Engineer: A phenylalanine in a loop, with an arginine beside it, marks this site on a DUF2218 domain-containing protein from Alphaproteobacteria.

The target sequence is: MTLFANAIRKSADDALALLPNQTASGVAQTGSASKYLQQLCKHWSHKAEASFDAHQGSVSFADGYRVSMTADDIHLNIQAETGHRGDITKWKDVIESHLIRFAFREDFKIKWAD

The starting minibinder, 92 residues long, is: MDAKEVFYDVLELYFDLFDNESIEKGERFLEFLRKKFPNKEVLSVIEIYLTDDFSREEKALILDFMSKISEEDAEKLKEIVEDFKEIIEEEQ

How do they meet?

Analyst: Structures and outcomes here all come from computational prediction, and none is measured. In binder helix 1, Y8, L11 and F15 surround that phenylalanine, target F104, while E12 pairs with target R105, and D19 and N20 reach target H43 and K42. Binder Y49 and the following loop meet target R101, and K59 in helix 4 hydrogen bonds to the target backbone.

Engineer: What happens with E to L at position 12, D to T at 53, F to Y at 54 and R to H at 56?

Analyst: Predicted binding is greatly reduced, and no reliable complex emerges. The substitutions remove salt bridges from binder E12 to target R105 and from binder R56 to target D107, a plausible cost, though the loop changes too. The starting design remains the running best.

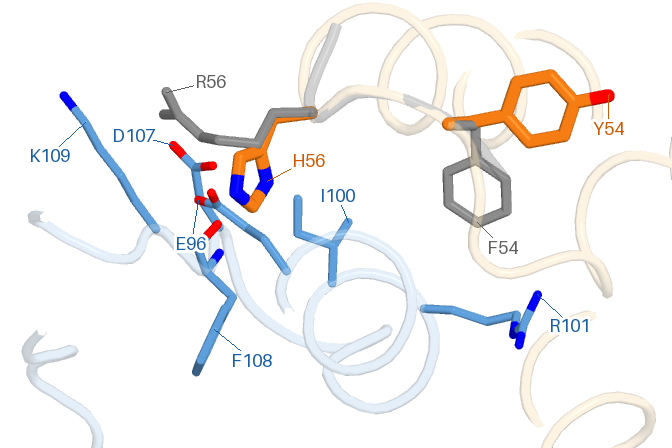
R to H at position 56 and F to Y at 54, overlaid on the earlier pose near target I100, R101 and D107, with old side chains gray, new ones orange and target residues blue. Only one of the repeated predictions is pictured each time, with dashes for its possible hydrogen bonds; a bond that most other predictions lack is treated as absent in the text.

Engineer: And F to Y at position 18 with D to G at 52?

Analyst: Predicted binding is improved, and both carry forward. Position 18 still only grazes target H43, and loop position 52 keeps its backbone hydrogen bond to target R101. Glycine may let the loop turn more easily, but the contacts don't explain the gain.

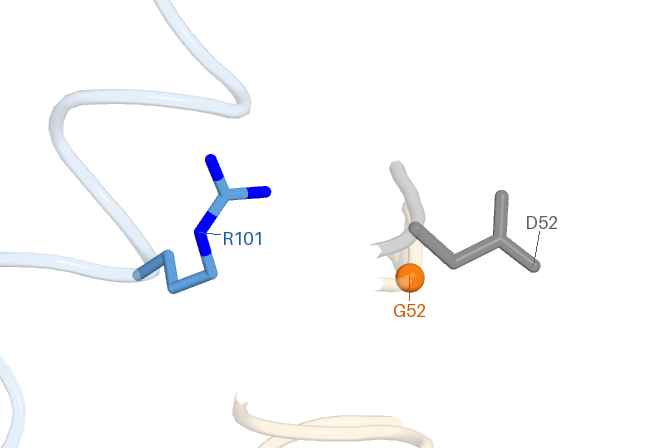
D to G at position 52, beside target R101.

Engineer: How about E to L at position 5, E to P at 12, L to I at 50 and F to A at 54?

Analyst: That sharply reduces predicted binding, leaving the pose uncertain. Both glutamates that pair with target R105 disappear, as does the ring against target R101. Proline may also disrupt binder helix 1.

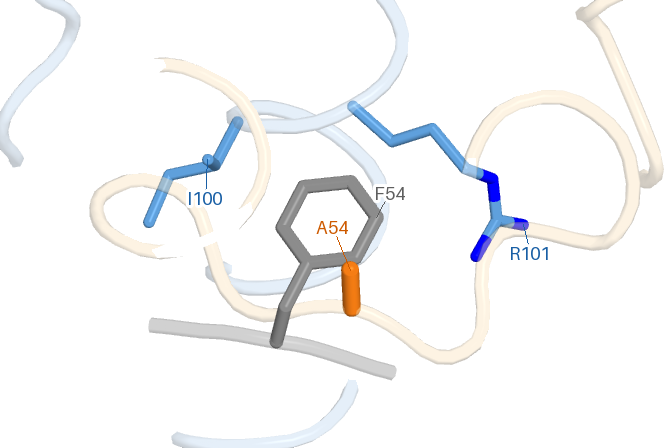
F to A at position 54, overlaid on the earlier pose near target I100 and R101.

Engineer: Take Y to D at position 49, F to M at 54, R to Y at 56 and K to E at 59.

Analyst: Predicted binding is greatly reduced, with no dependable placement. In the running best, K59 donates hydrogen bonds to the backbone of target I100, A103 and E106, which a glutamate side chain cannot do. Binder Y49's packing and R56's salt bridge also go, so the blame can't be assigned.

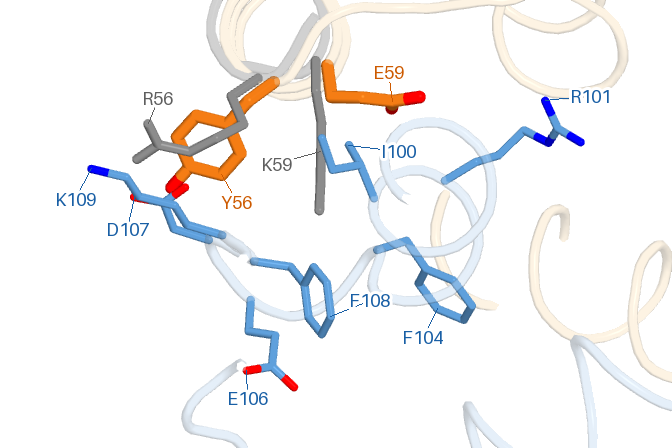
R to Y at position 56 and K to E at 59, overlaid on the earlier pose near target I100, E106 and D107.

Engineer: Within helix 1, what about Y to V at position 8, D to Y at 19 and N to Y at 20?

Analyst: The result is a large reduction in predicted binding. Valine reaches target F104 but misses R105, and position 20 trades its hydrogen bond with target K42 for contact with K35. Binder Y19 touches more of the target than aspartate does, so broader contact alone seems insufficient.

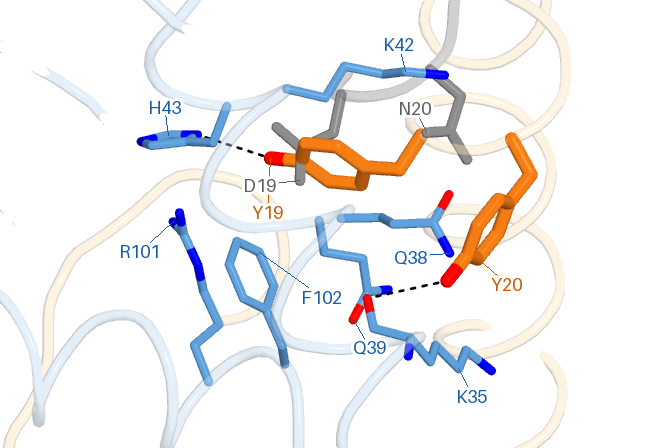
D to Y at position 19 and N to Y at 20, near target K35, Q39, K42 and H43.

Engineer: What do L to N at position 11 and A to L at 60 do?

Analyst: They reduce predicted binding. Asparagine still meets target F104, but a polar amide probably suits that ring less than leucine does. Position 60 has no consistent target contact either way.

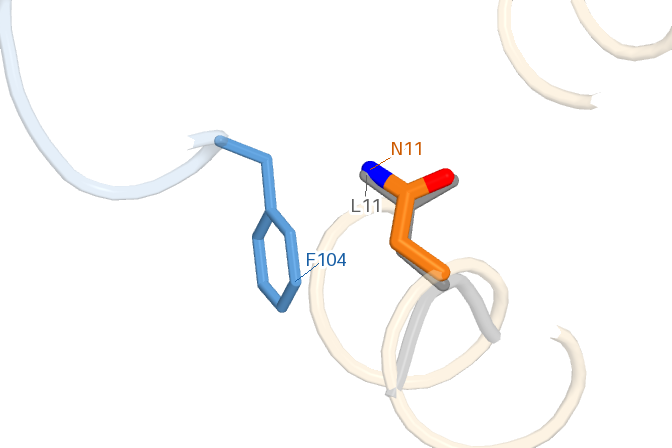
L to N at position 11, beside target F104.

Engineer: And E to Y at position 21, K to V at 59 and A to L at 60?

Analyst: Predicted binding is strongly reduced, and the binder has no trustworthy pose. Of the replaced residues, only K59 steadily contacts the target, so its lost hydrogen bonds are the likeliest cause.

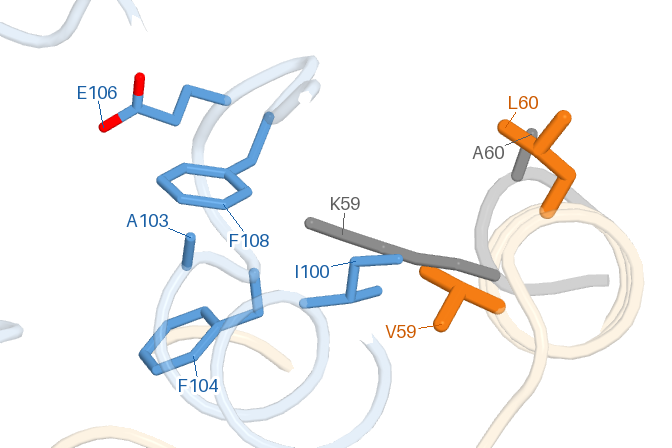
K to V at position 59 and A to L at 60, near target I100, A103, F104 and E106.

Engineer: Consider Y to L at position 8, D to E at 19 and N to Y at 20.

Analyst: This variant has much reduced predicted binding. Glutamate keeps aspartate's charge but loses its hydrogen bonds to target Q39 and H43, suggesting that length matters. Position 8 also loses target R105, and position 20 its bond to target K42.

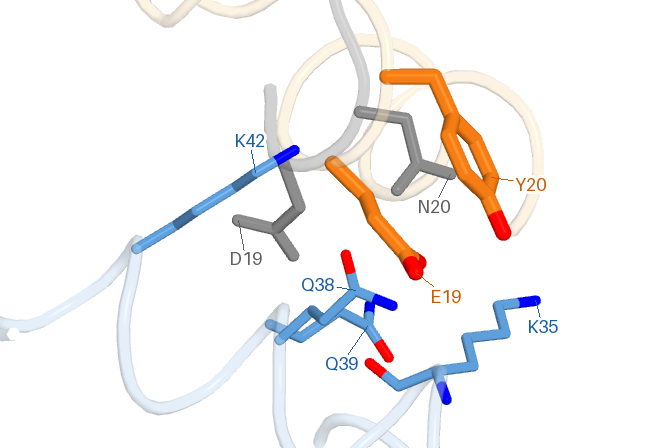
D to E at position 19 and N to Y at 20, near target K35, Q39 and K42, with the old binder overlaid on the new pose.

Engineer: What about I to P at position 23, A to L at 60, L to Q at 63 and E to K at 75?

Analyst: These improve predicted binding, and all four join the running best. Where leucine only brushes target F104, Q63 in helix 4 hydrogen bonds to its backbone, and binder Y8 now does too. Those bonds plausibly explain the gain, though no substitution is isolated. Proline keeps the contact with target H46, while positions 60 and 75 make no lasting contact.

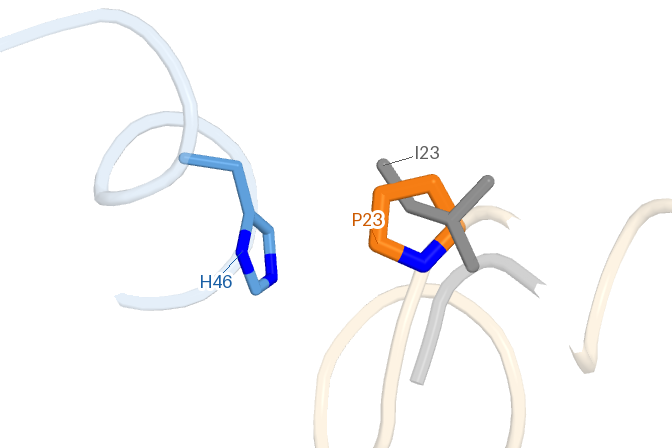
I to P at position 23, beside target H46.

Engineer: How does F to L at position 32 with K to V at 59 fare?

Analyst: Predicted binding is greatly reduced. Valine rests against target S97 and I100 but cannot replace lysine's hydrogen bonds, and binder F15 loses target F104. Position 32 lies off the interface, although it could affect the fold.

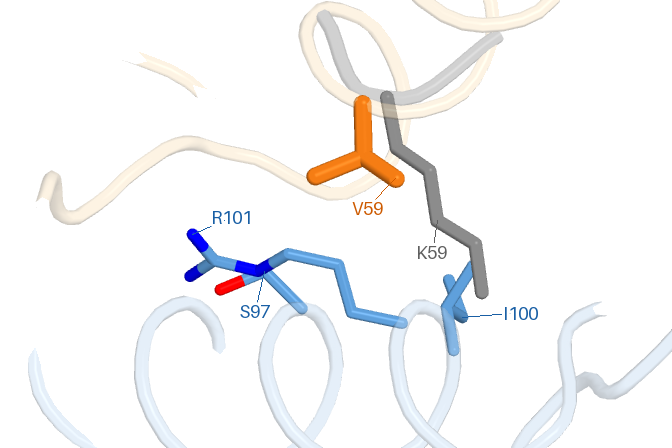
K to V at position 59, near target S97, I100 and R101, with the old binder overlaid on the new pose.

Engineer: And E to K at position 41 with K to V at 59?

Analyst: Again predicted binding is sharply reduced. Binder position 41 has no steady target contact, while the same backbone bonds vanish and binder F15 again leaves target F104. The repetition points to the loss of lysine 59.

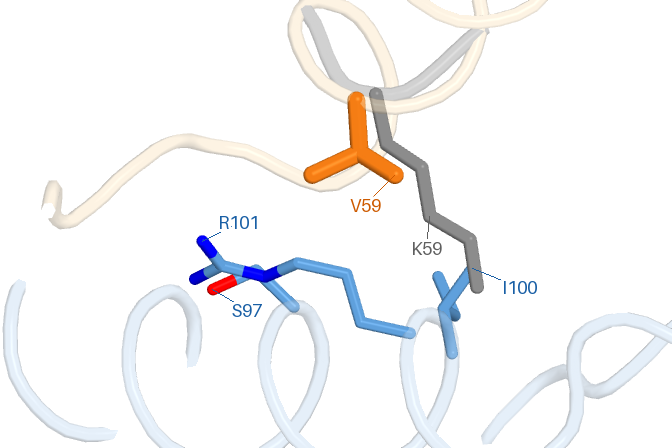
K to V at position 59 in this variant's pose, with the old binder overlaid, near target S97, I100 and R101.

Engineer: What follows from F to Y at position 15 and N to D at 20?

Analyst: Predicted binding is reduced. Tyrosine keeps target R101 and F104 and adds F102, while aspartate turns the hydrogen bond with target K42 into a salt bridge. These contacts don't account for the loss, though burying the new hydroxyl might.

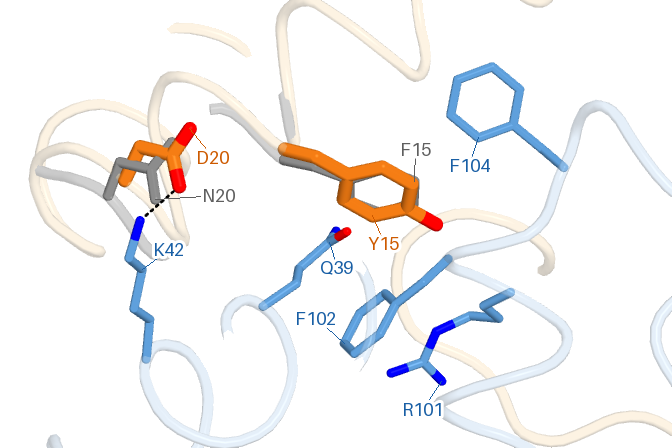
F to Y at position 15 and N to D at 20, near target K42, R101, F102 and F104.

Engineer: Take Y to D at position 8, Y to W at 49 and K to L at 59.

Analyst: Together they reduce predicted binding. Position 8 loses its bond to the target F104 backbone, tryptophan lacks tyrosine's packing against target R101 and F104, and leucine offers only packing where lysine makes hydrogen bonds. Why the loss is milder than in the variants with valine at 59 is unclear.

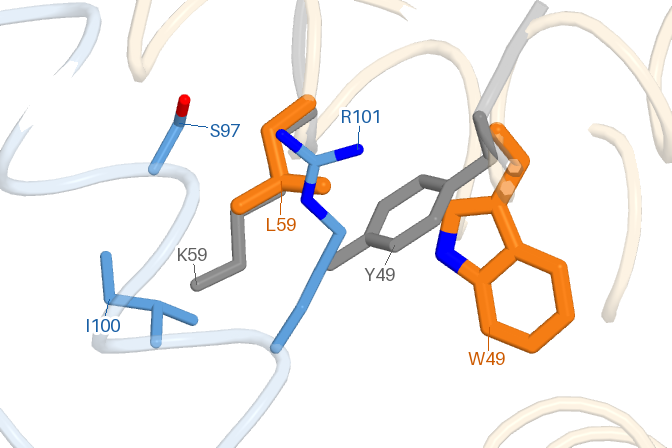
K to L at position 59 and Y to W at 49, near target S97, I100 and R101, with the old binder overlaid on the new pose.

Engineer: What about Y to F at position 8 and F to S at 54?

Analyst: Predicted binding is heavily reduced. Binder F8 still lies against target F104 and R105 but has no hydroxyl for the backbone bond. Serine gives up the loop's packing against target R101. Either loss could matter.

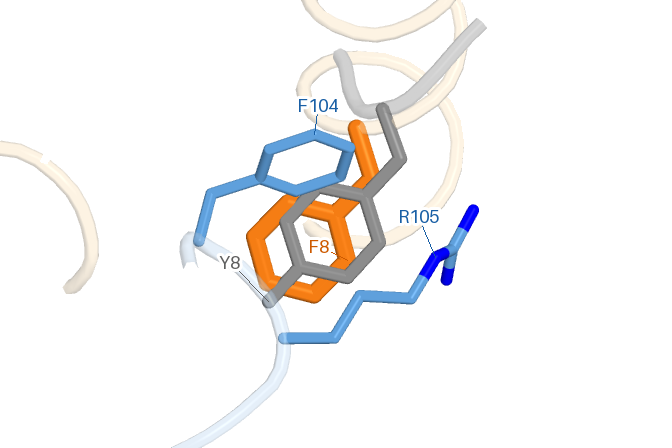
Y to F at position 8, beside target F104 and R105.

Engineer: And F to I at position 54, L to E at 61 and E to K at 89?

Analyst: Predicted binding is improved, making this the running best. Isoleucine preserves the packing against target R101, and its backbone gains a hydrogen bond to target S97. Binder F15 also picks up target F102. A better seated loop is a reasonable inference, though positions 61 and 89 could contribute from outside the interface.

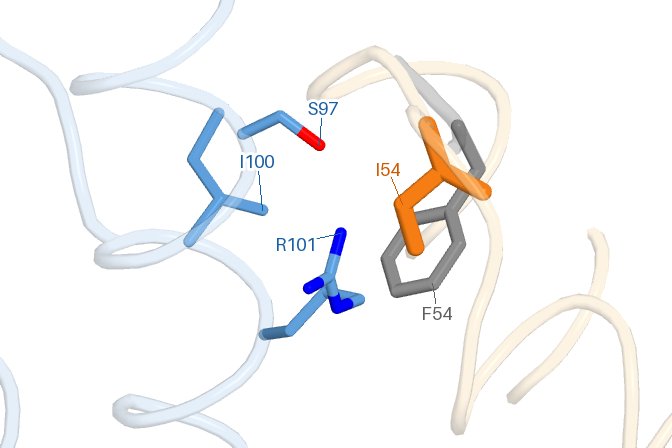
F to I at position 54, near target S97, I100 and R101.

Engineer: How about E to Q at position 12, Y to L at 49 and L to A at 50?

Analyst: That greatly reduces predicted binding. Target R105 loses its salt bridges with binder E12 and E5, receiving a hydrogen bond from glutamine instead. In helix 3, L49 hardly reaches target R101 and misses F104. A new backbone bond from binder A50 to target R101 apparently cannot compensate.

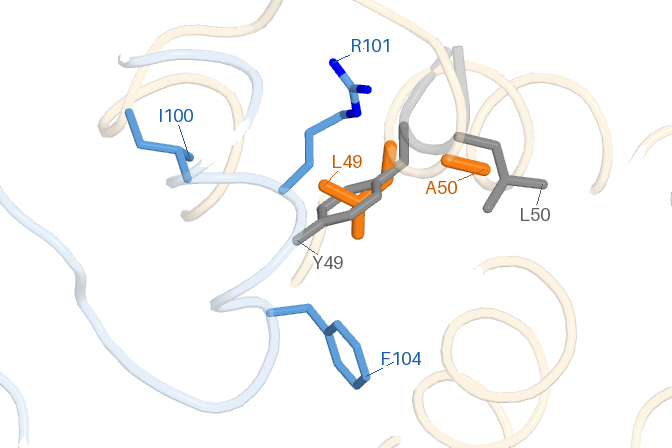
Y to L at position 49 and L to A at 50, near target I100, R101 and F104.

Engineer: Consider L to I at position 11, D to Y at 53, I to N at 54 and Q to V at 63.

Analyst: Predicted binding is much reduced. Binder I11 keeps target F104, and Y53 gains packing against target V94 and S97. However, asparagine loses isoleucine's hold on target S97 and R101, and valine cannot bond to the target F104 backbone as glutamine does. Those losses probably outweigh the gain.

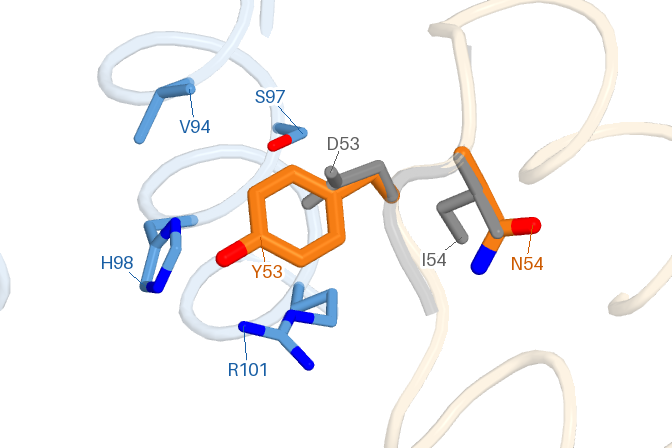
D to Y at position 53 and I to N at 54, near target V94, S97 and R101.

Engineer: What do L to Q at position 11 and F to I at 15 give?

Analyst: A large reduction in predicted binding. Both still touch target F104, but position 15 leaves target R101, and binder Y8's backbone bond and E12's salt bridge are lost. The original leucine and ring may help seat helix 1.

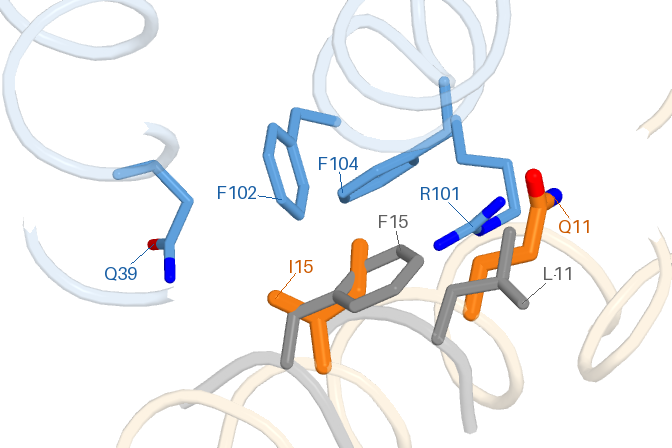
F to I at position 15 and L to Q at 11, near target Q39, R101, F102 and F104.

Engineer: And P to T at position 23, K to Y at 59 and Q to F at 63?

Analyst: Predicted binding is strongly reduced. Threonine maintains the contact with target H46. The new rings lie against target I100 and F104, but neither keeps its predecessor's bonds to the target backbone, suggesting that packing is a poor replacement here.

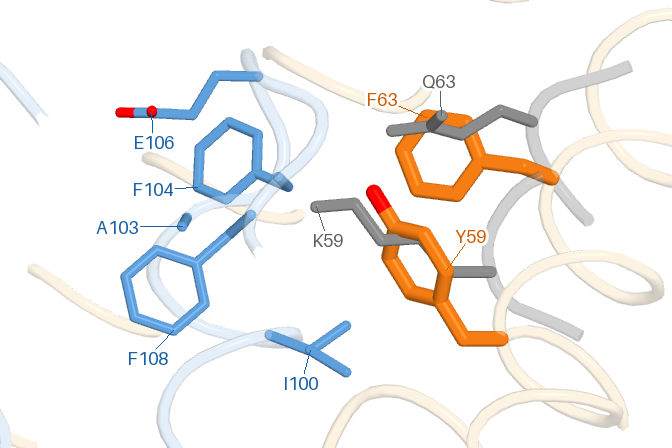
K to Y at position 59 and Q to F at 63, near target I100, A103, F104 and E106.

Engineer: Which design is best overall?

Analyst: The variant that introduces I54, E61 and K89, on top of Y18, G52, P23, L60, Q63 and K75. Its predicted binding is greatly improved over the start, and its interface is modelled with confidence.

Its sequence is: MDAKEVFYDVLELYFDLYDNESPEKGERFLEFLRKKFPNKEVLSVIEIYLTGDISREEKLEIQDFMSKISEEDAKKLKEIVEDFKEIIKEEQ

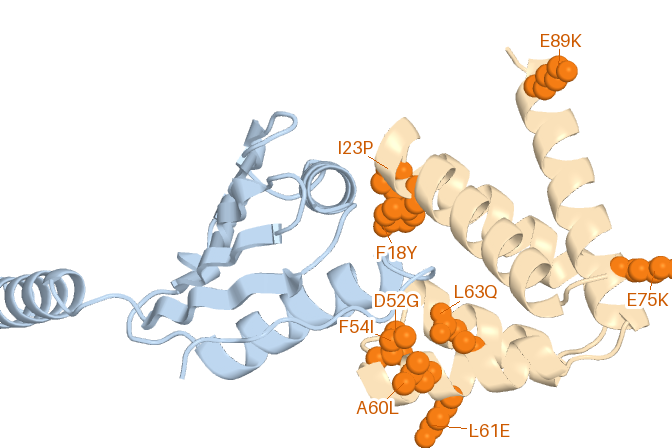
The final complex, with the target pale blue, the binder pale orange and side chains that differ from the start as orange spheres.

Engineer: So what does this target want from a binder?

Analyst: The predictions favor hydrophobic packing around target F104, combined with hydrogen bonds to the nearby backbone. Binder Y8, L11, F15 and Y49 supply the packing, while K59, Q63 and the two tyrosines supply the bonds. Lysine at 59 has the strongest support, since every variant replacing it has reduced predicted binding.

Around that core, they favor glutamates at 5 and 12 for target R105, arginine at 56 for target D107, and short polar residues, D19 and N20, for target Q39, H43 and K42. In the binder loop, they favor glycine at 52 and a hydrophobic residue such as isoleucine at 54 against target R101.

They disfavor polar residues at 11 and 54, bulky rings at 19 and 20, and trading hydrogen bonds to the target backbone for packing alone. Because every variant combines substitutions, each of these preferences remains an inference.